The target is an AMP-activated protein kinase glycogen-binding domain-containing protein from Verrucomicrobiota, with this sequence: MAKKNNNHRRPAPNHTEEFAYSSPTANSVQLVGDFTHWKQSPVQMQRDPNGIWRATLHLSPGEHHYRFLVDGEWQDDPQCTLRVPNPYGTEDGVRMVA

The starting binder, a minibinder of 94 residues, is the first reference: MKIKISDKELEKFVRNIAREFLKENKERIYEIYREIDPELSEKDIIYIILYEFDKEFEEAFNEYFPYADIESKLRAKKMFYKEFAKLVKKLLKQ

Backbone model:
């Protein structure tokens, strides 16, 4: 057993990131993104009494791409201003994680 | 200094890289396909597969066009999705 990894290969720390989507009328909101392999492993969000859906994830530093599934339908994050092209001919939101 | 790349050069690069990715990754594409929920639509399945190549495309683009501006990269990404989707659909329809 070798102890050679002092401070040479420190992994980047993951950061806690909260996502929110306002929809009092939706029955389900899921978060999808590169970190979920899109629709392969969506994250089920939880609704608070004010109709705001939330999820908290640990994400690596860098650029992450995401959207929402609102009752199974694709929706952009209306509060996100930075966007990139996606395979559907529309755009994904960008979250920059410090 | 960042430089605009012409659409003609981007299209040539994209066609070549999409064909190369398909040729070299047929087994990987089949493996991804088998892991995807089969009740998803064909469109969703194809696009999940396309997403799995984002990192490889970005690395290939940055290596080939190291001085390209961001707008040229985004245009190339759109072209890549369109071209690679055609190839993947054809592969999976056998």
């Amino acid at each position: 057993m070798a102890k050679k990894n002092n401070n040479h290969r420190r992994p980047a720390p993951n950061h806690t990131e909260e996502f929110a989507y306002s929809s009092p009328t939706a029955n389900s909101v899921q978060l999808v993104g590169d970190f979920t392999h899109w629709k392969q492993s969506p994250v089920q969000m939880q609704r608070d009494p004010n109709g705001i859906w939330r999820a908290t994830l640990h994400l690596s530093p860098g650029e992450h791409h995401y959207r929402f599934l609102v009752d199974g339908e694709w929706q952009d994050d209306p509060q996100c201003t930075l966007r990139v092209p996606n395979p559907y001919g529309t755009e994904d939101g960008v979250r920059m994680v410090a | 200094m960042k430089i605009k790349i012409s659409d003609k050069e981007l299209e040539k690069f994209v066609r070549n890289i999409a064909r190369e990715f398909l040729k070299e990754n047929k087994e990987r594409i089949y493996e991804i396909y088998r892991e995807i929920d089969p009740e998803l639509s064909e469109k969703d399945i194809i696009y999940i597969i396309l997403y799995e190549f984002d990192k490889e495309f970005e690395e290939a683009f940055n290596e080939y066009f190291p001085y390209a501006d961001i707008e040229s990269k985004l245009r190339a990404k759109k072209m890549f999705y369109k071209e690679f989707a055609k190839l993947v659909k054809k592969l999976l329809k056998q």

The site on the target combines strand residues H65, W74, V84, P85, N86 and D92 with loop residues H37, W38, K39, Q40, P87 and Y88. It therefore offers aromatic and proline surfaces beside a few charged and polar groups. Poses and verdicts on binding alike are computed here, and no measured affinity supports them.

The starting binder meets this site mostly through its second helix. Y51 is the most connected residue: it lies against the target's W38, N86 and P87 and hydrogen-bonds to D92. D44 forms a salt bridge with K39 and a hydrogen bond to Y88, E52 hydrogen-bonds to H37, and Y47 covers P87 and Y88. K43 touches Y88, I48 touches Q40, and L50 touches P87. From the loop before this helix, L40 contacts K39. On the third helix, L74 and K78 rest against P85, while Y81 reaches N86 and P87.

## E35A/Y47W/Y51H

It seems that E35A/Y47W/Y51H, placed in the starting binder, is strongly unfavorable to predicted binding. E35, at the end of helix 1, has only a marginal contact with the target's Q40, whereas Y47 and Y51 are central. The variant has no reliably predicted pose, so its new contacts cannot be read. Histidine is smaller than tyrosine and may not replace Y51's contacts, but the three swaps are not separated. The reference is unchanged.

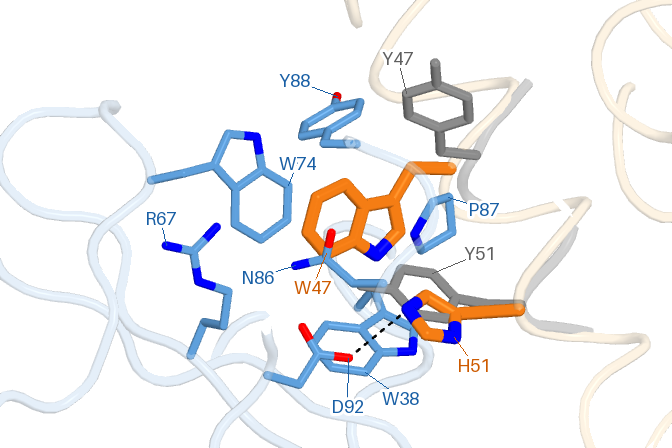
Close-up of Y47W and Y51H near the target's W38, N86, P87, Y88 and D92, with old side chains gray, new ones orange and target residues blue. Only one of the repeated predictions is pictured each time, with dashes for its possible hydrogen bonds; some don't hold up in repeat predictions, and the text doesn't count them.

## K43L/D44W/Y47V

The model suggests that K43L/D44W/Y47V leaves affinity for the target far lower than before. In the reference, these neighbors on helix 2 supply contacts to Y88, the salt bridge to K39 and cover over P87. No trustworthy placement emerges for the variant. Tryptophan cannot keep D44's negative charge opposite K39, which plausibly contributes to the loss, though the blame cannot be divided among the swaps. The starting binder remains the reference.

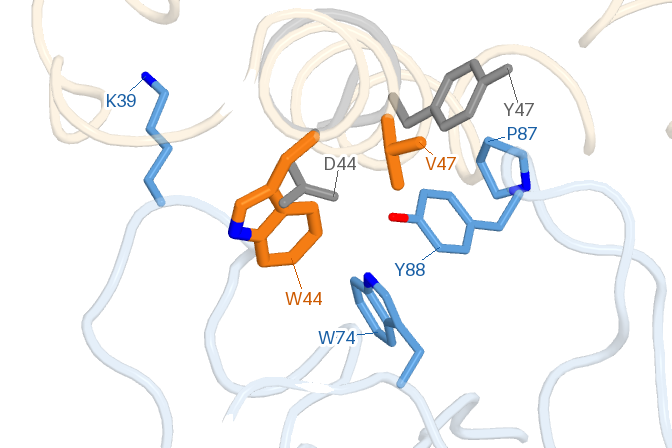
Close-up of D44W and Y47V, with the target's K39, W74, P87 and Y88.

## I36L/Y47F/I48M

When I36L/Y47F/I48M is modeled, the complex with the target is predicted to be stabilized. L36, in the loop before helix 2, makes a firmer contact with Q40 than I36 does. F47 keeps the contacts of Y47 with P87 and Y88, without the hydroxyl. M48 exchanges the contact with Q40 for contacts with W38, K39 and W74. The longer methionine may suit this broader surface, but the gain belongs to the set. All three swaps are carried into the new reference.

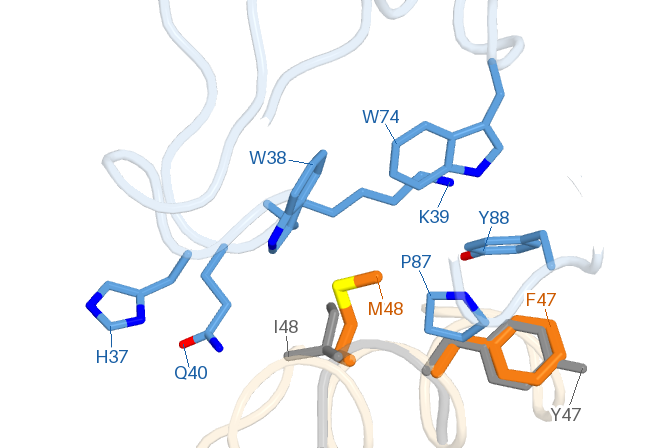
Close-up of Y47F and I48M, with the target's W38, K39, Q40, W74, P87 and Y88.

## D44K/K78N/Y81I

Carrying D44K/K78N/Y81I, the complex with the target appears far less stable than the reference, by prediction. D44 pairs with K39 in the reference; on helix 3, K78 touches P85 and Y81 touches N86 and P87. The variant's pose is too uncertain to show what replaces these contacts. D44K sets a positive charge where the reference faces the target's lysine, so repulsion is a likely contributor, but its share is not isolated. None of the swaps is kept.

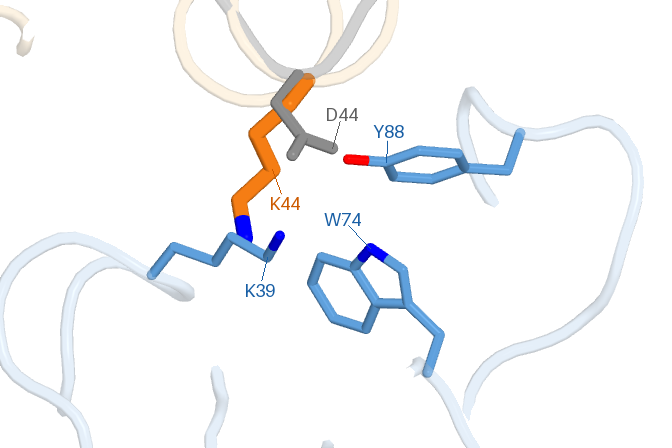
Close-up of D44K, laid onto the earlier design's pose, with the target's K39, W74 and Y88.

## F47L/Y51I/Y81V

For the variant F47L/Y51I/Y81V, the predicted change in affinity is a large loss. Three aromatic side chains, which between them cover the target's N86, P87 and Y88, become aliphatic, and the model no longer gives a dependable pose. Isoleucine cannot supply a side-chain hydrogen bond, so the link from Y51 to D92 has no substitute at that position. This may matter, although the combined result cannot rank the three swaps. The reference stands.

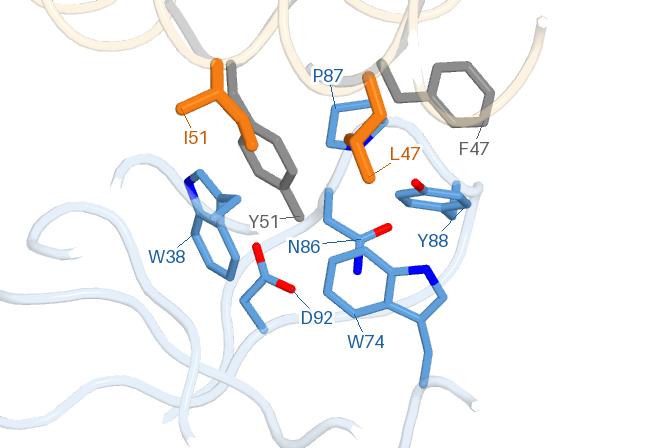
Close-up of F47L and Y51I, laid onto the earlier design's pose, with the target's W38, N86, P87, Y88 and D92.

## Y51S

The single swap Y51S receives a predicted verdict of strongly destabilizing for binding. Here the pose is readable: S51 retains only W38, losing N86, P87 and the hydrogen bond to D92. F47 gains contacts with W38, W74 and N86, but L40 loses K39 and M48 loses W74. Serine is probably too small to fill the place of tyrosine, and the new contacts of F47 do not make up for it. Y51 stays in the reference.

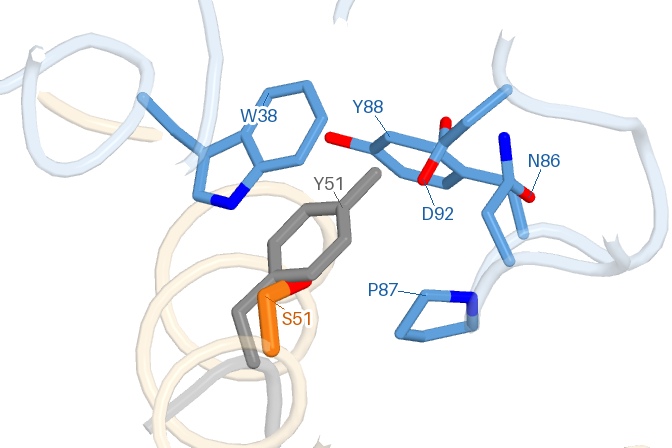
Close-up of Y51S, with the target's W38, N86, P87, Y88 and D92.

## D54Y

It seems that D54Y, placed in the reference, is strongly unfavorable to predicted binding. D54 lies further along helix 2 and has no steady contact with the target. Y54 gains one, against H65. The contacts alone do not explain why an added aromatic contact accompanies so large a loss. The reference keeps D54.

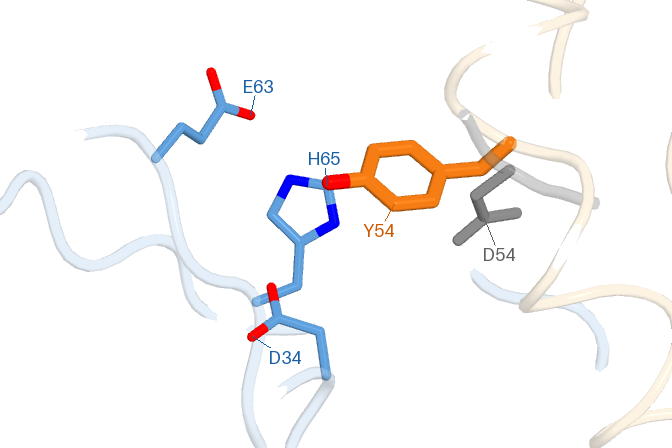
Close-up of D54Y, with the target's D34, E63 and H65.

## L36H/L74W/K77Q

The model suggests that L36H/L74W/K77Q leaves affinity for the target lower than before. H36 loses the contact with Q40. On helix 3, W74 keeps P85 and adds the target's V84, while Q77 gives up the slight contacts K77 has with H65, V84 and P85. The larger aromatic surface of W74 does not rescue the set, perhaps because polar H36 is a poorer partner than leucine, but the swaps are not tested apart. The reference is retained.

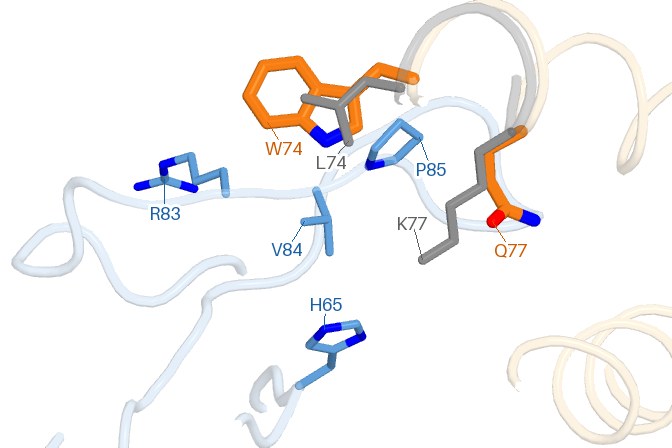
Close-up of L74W and K77Q, with the target's H65, R83, V84 and P85.

## E52T

When E52T is modeled, the complex with the target is predicted to be destabilized. E52, on helix 2, hydrogen-bonds to the target's H37; T52 has no steady contact. Threonine is shorter and uncharged, so it probably cannot replace that polar link. The reference continues with E52.

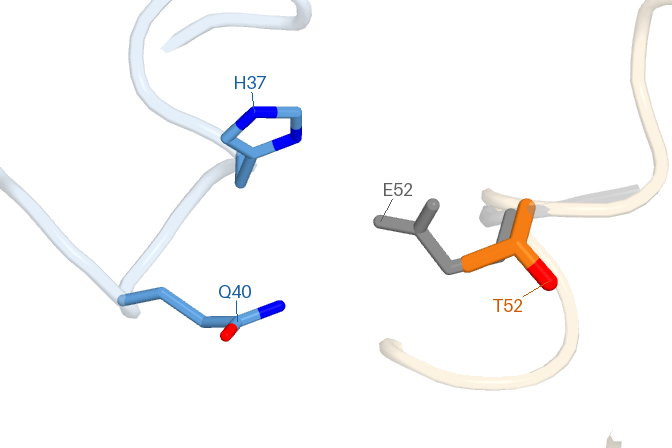
Close-up of E52T, with the target's H37 and Q40.

## K43A

Carrying K43A, the complex with the target appears about as stable as the reference, by prediction. K43 touches Y88 from helix 2, and A43 loses that contact. Since removing most of the side chain changes so little, the contact probably contributes little to binding. The swap is not carried forward.

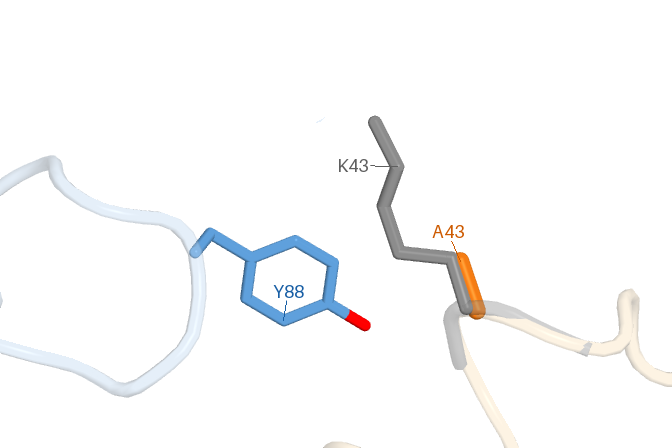
Close-up of K43A, with the target's Y88.

## F47N

For the variant F47N, the predicted change in affinity is a gain. N47 still touches P87 and Y88, the same two target residues that F47 meets on helix 2. The contact list therefore does not explain the improvement; a compact polar side chain may simply suit this spot better than a large hydrophobic one. N47 joins L36 and M48 in the new reference.

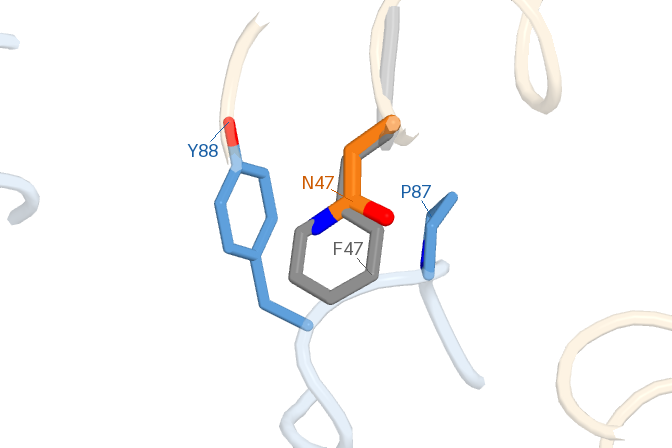
Close-up of F47N, with the target's P87 and Y88.

## L40F

The swap L40F receives a predicted verdict of neutral for binding. L40, in the loop before helix 2, makes only a marginal contact with K39, which F40 turns into a firmer one. Y51 also gains a packing contact with D92, while M48 loses Y88. These gains and losses may roughly cancel. L40 remains in the reference.

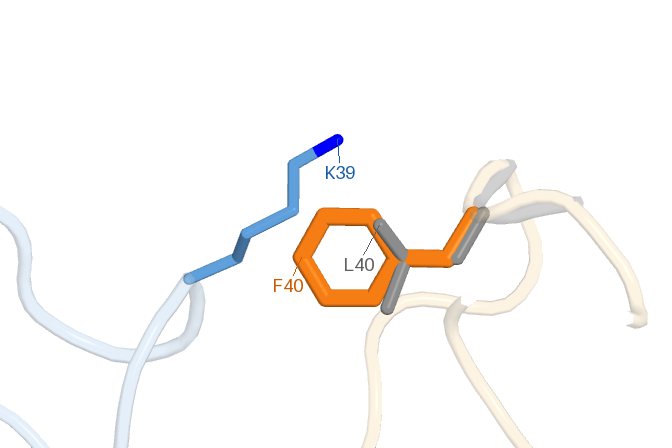
Close-up of L40F, with the target's K39.

## Y51F/E52N/Y81F

It seems that Y51F/E52N/Y81F, placed in the reference, is strongly unfavorable to predicted binding. In the reference, Y51 hydrogen-bonds to D92, E52 hydrogen-bonds to H37 and Q40, and Y81 covers N86 and P87. No firm pose is predicted for the variant. Phenylalanine preserves the ring but not the hydroxyl, so loss of polar links is a plausible cause, with no single swap identified as responsible. All three original residues are kept.

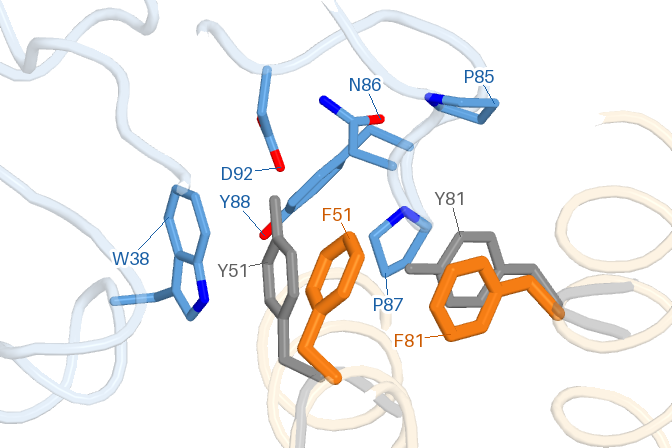
Close-up of Y51F and Y81F, laid onto the earlier design's pose, with the target's W38, P85, N86, P87, Y88 and D92.

## D54Y with N47 present

The model suggests that D54Y, now tried beside N47, leaves affinity for the target lower than before. Y54 again contacts H65, where D54 has no steady contact, and Y51 gains packing against D92. The predicted loss is less severe than in the F47 background, but its direction is the same. The added contacts again fail to explain it. D54 stays.

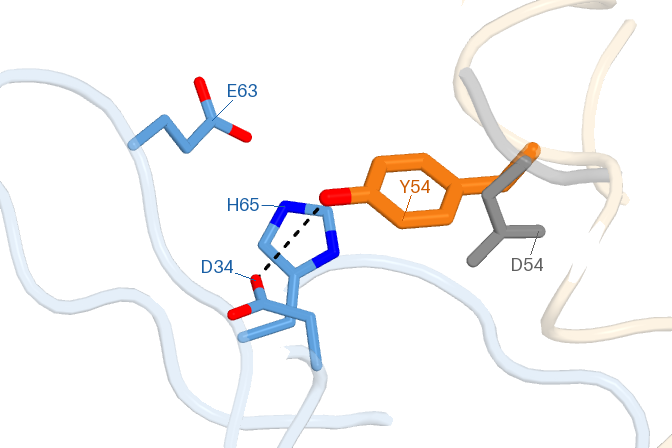
Close-up of D54Y in the reference carrying N47, with the target's D34, E63 and H65.

## N47R

When N47R is modeled, the complex with the target is predicted to be destabilized. R47 keeps contact with P87 and Y88 and adds a hydrogen bond to the backbone of P87. That extra bond does not bring a predicted gain; the greater size and positive charge of arginine may be less suited to this position. The reference retains N47.

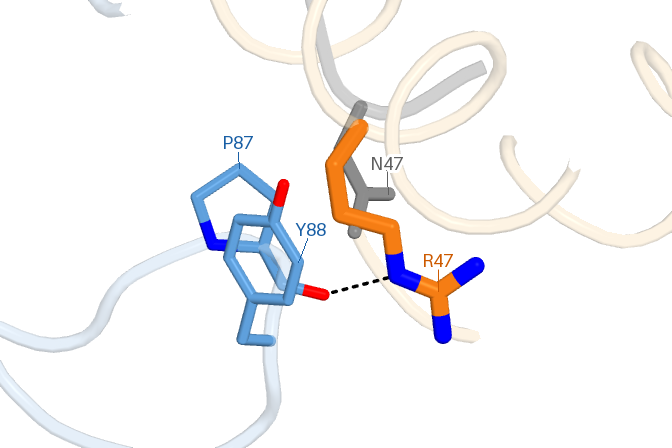
Close-up of N47R, with the target's P87 and Y88.

## I70L

Carrying I70L, the complex with the target appears about as stable as the reference, by prediction. Position 70, on helix 3, has no steady contact with the target before or after the swap. Isoleucine and leucine are also similar in size and both hydrophobic, which fits the small effect. I70 is kept.

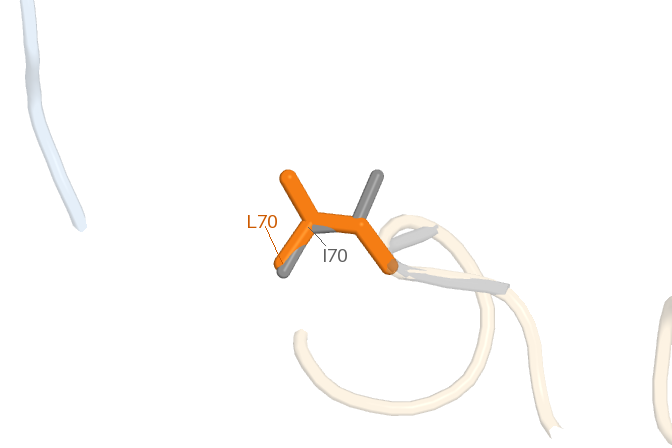
Close-up of I70L, with no target residue close enough to be drawn.

## N47F/M48I/Y51K

For the variant N47F/M48I/Y51K, the predicted change in affinity is a large loss. F47 extends its contacts to W38 and N86 as well as P87 and Y88. I48 keeps W38 but loses K39 and Y88. K51 keeps W38 and P87, loses N86, and gains a hydrogen bond to H65 and a salt bridge with D92; the backbone of the binder's D37 also hydrogen-bonds to Q40. Even so, lysine lacks the aromatic ring of Y51, which may outweigh its new charge pairing. The swaps' effects remain entangled, and the reference is unchanged.

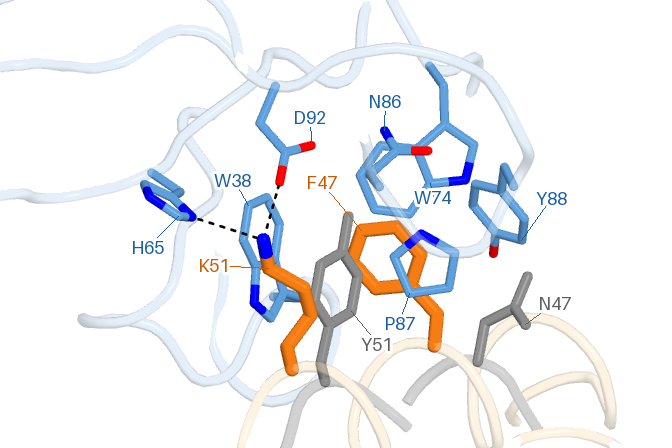
Close-up of N47F and Y51K, with the target's W38, H65, W74, N86, P87, Y88 and D92.

## K43H

The swap K43H receives a predicted verdict of neutral for binding. H43 touches Y88, as K43 does. Together with the similar result for K43A, this suggests that the position tolerates changes in both size and charge. K43 stays in the reference.

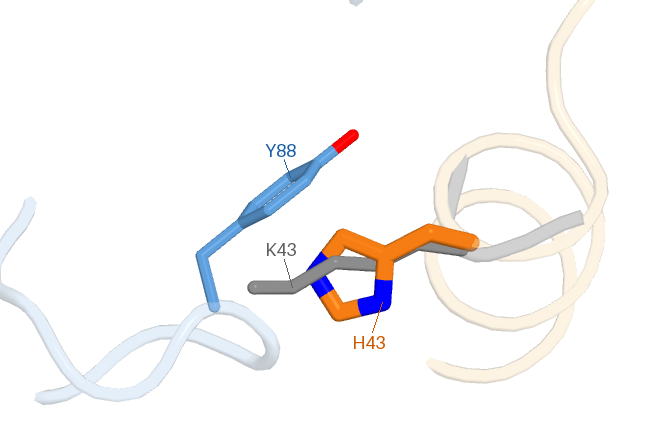
Close-up of K43H, with the target's Y88.

## The resulting binder and its lessons

The best design overall carries I36L/Y47N/I48M relative to the starting binder, and its predicted affinity is far higher than that binder's: MKIKISDKELEKFVRNIAREFLKENKERIYEIYRELDPELSEKDIINMILYEFDKEFEEAFNEYFPYADIESKLRAKKMFYKEFAKLVKKLLKQ

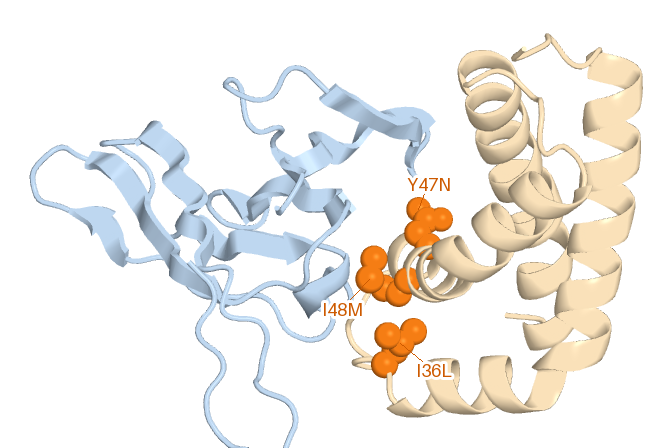
The whole final complex, with the target pale blue, the binder pale orange and the side chains that differ from the start shown as orange spheres.

The predictions favor a binder whose second helix carries the interface. Position 51 has the clearest demand: a tyrosine that combines an aromatic face for W38, N86 and P87 with a hydrogen bond to D92. Serine alone brings a large predicted loss, and histidine, isoleucine, phenylalanine and lysine each appear only in sets that also lose heavily. Position 52 favors glutamate, which reaches H37 and Q40; threonine alone is worse. Position 44 probably favors aspartate opposite K39, though its replacements are tested only in company.

Position 47, facing P87 and Y88, favors a compact polar residue: asparagine is predicted to be better than phenylalanine, and arginine worse than asparagine. Leucine at 36 and methionine at 48 arrive in a favorable set, so their separate worth is unsettled. On helix 3, Y81 is best kept for N86 and P87, with the same caution, since it is never changed alone.

Positions 40, 43 and 70 leave more freedom, at least for the single swaps L40F, K43A, K43H and I70L. The predictions advise against tyrosine at 54, despite its contact with H65, and against stripping the aromatic ring from 51. They also show that a new contact, or even a new hydrogen bond, is no assurance of stronger predicted binding.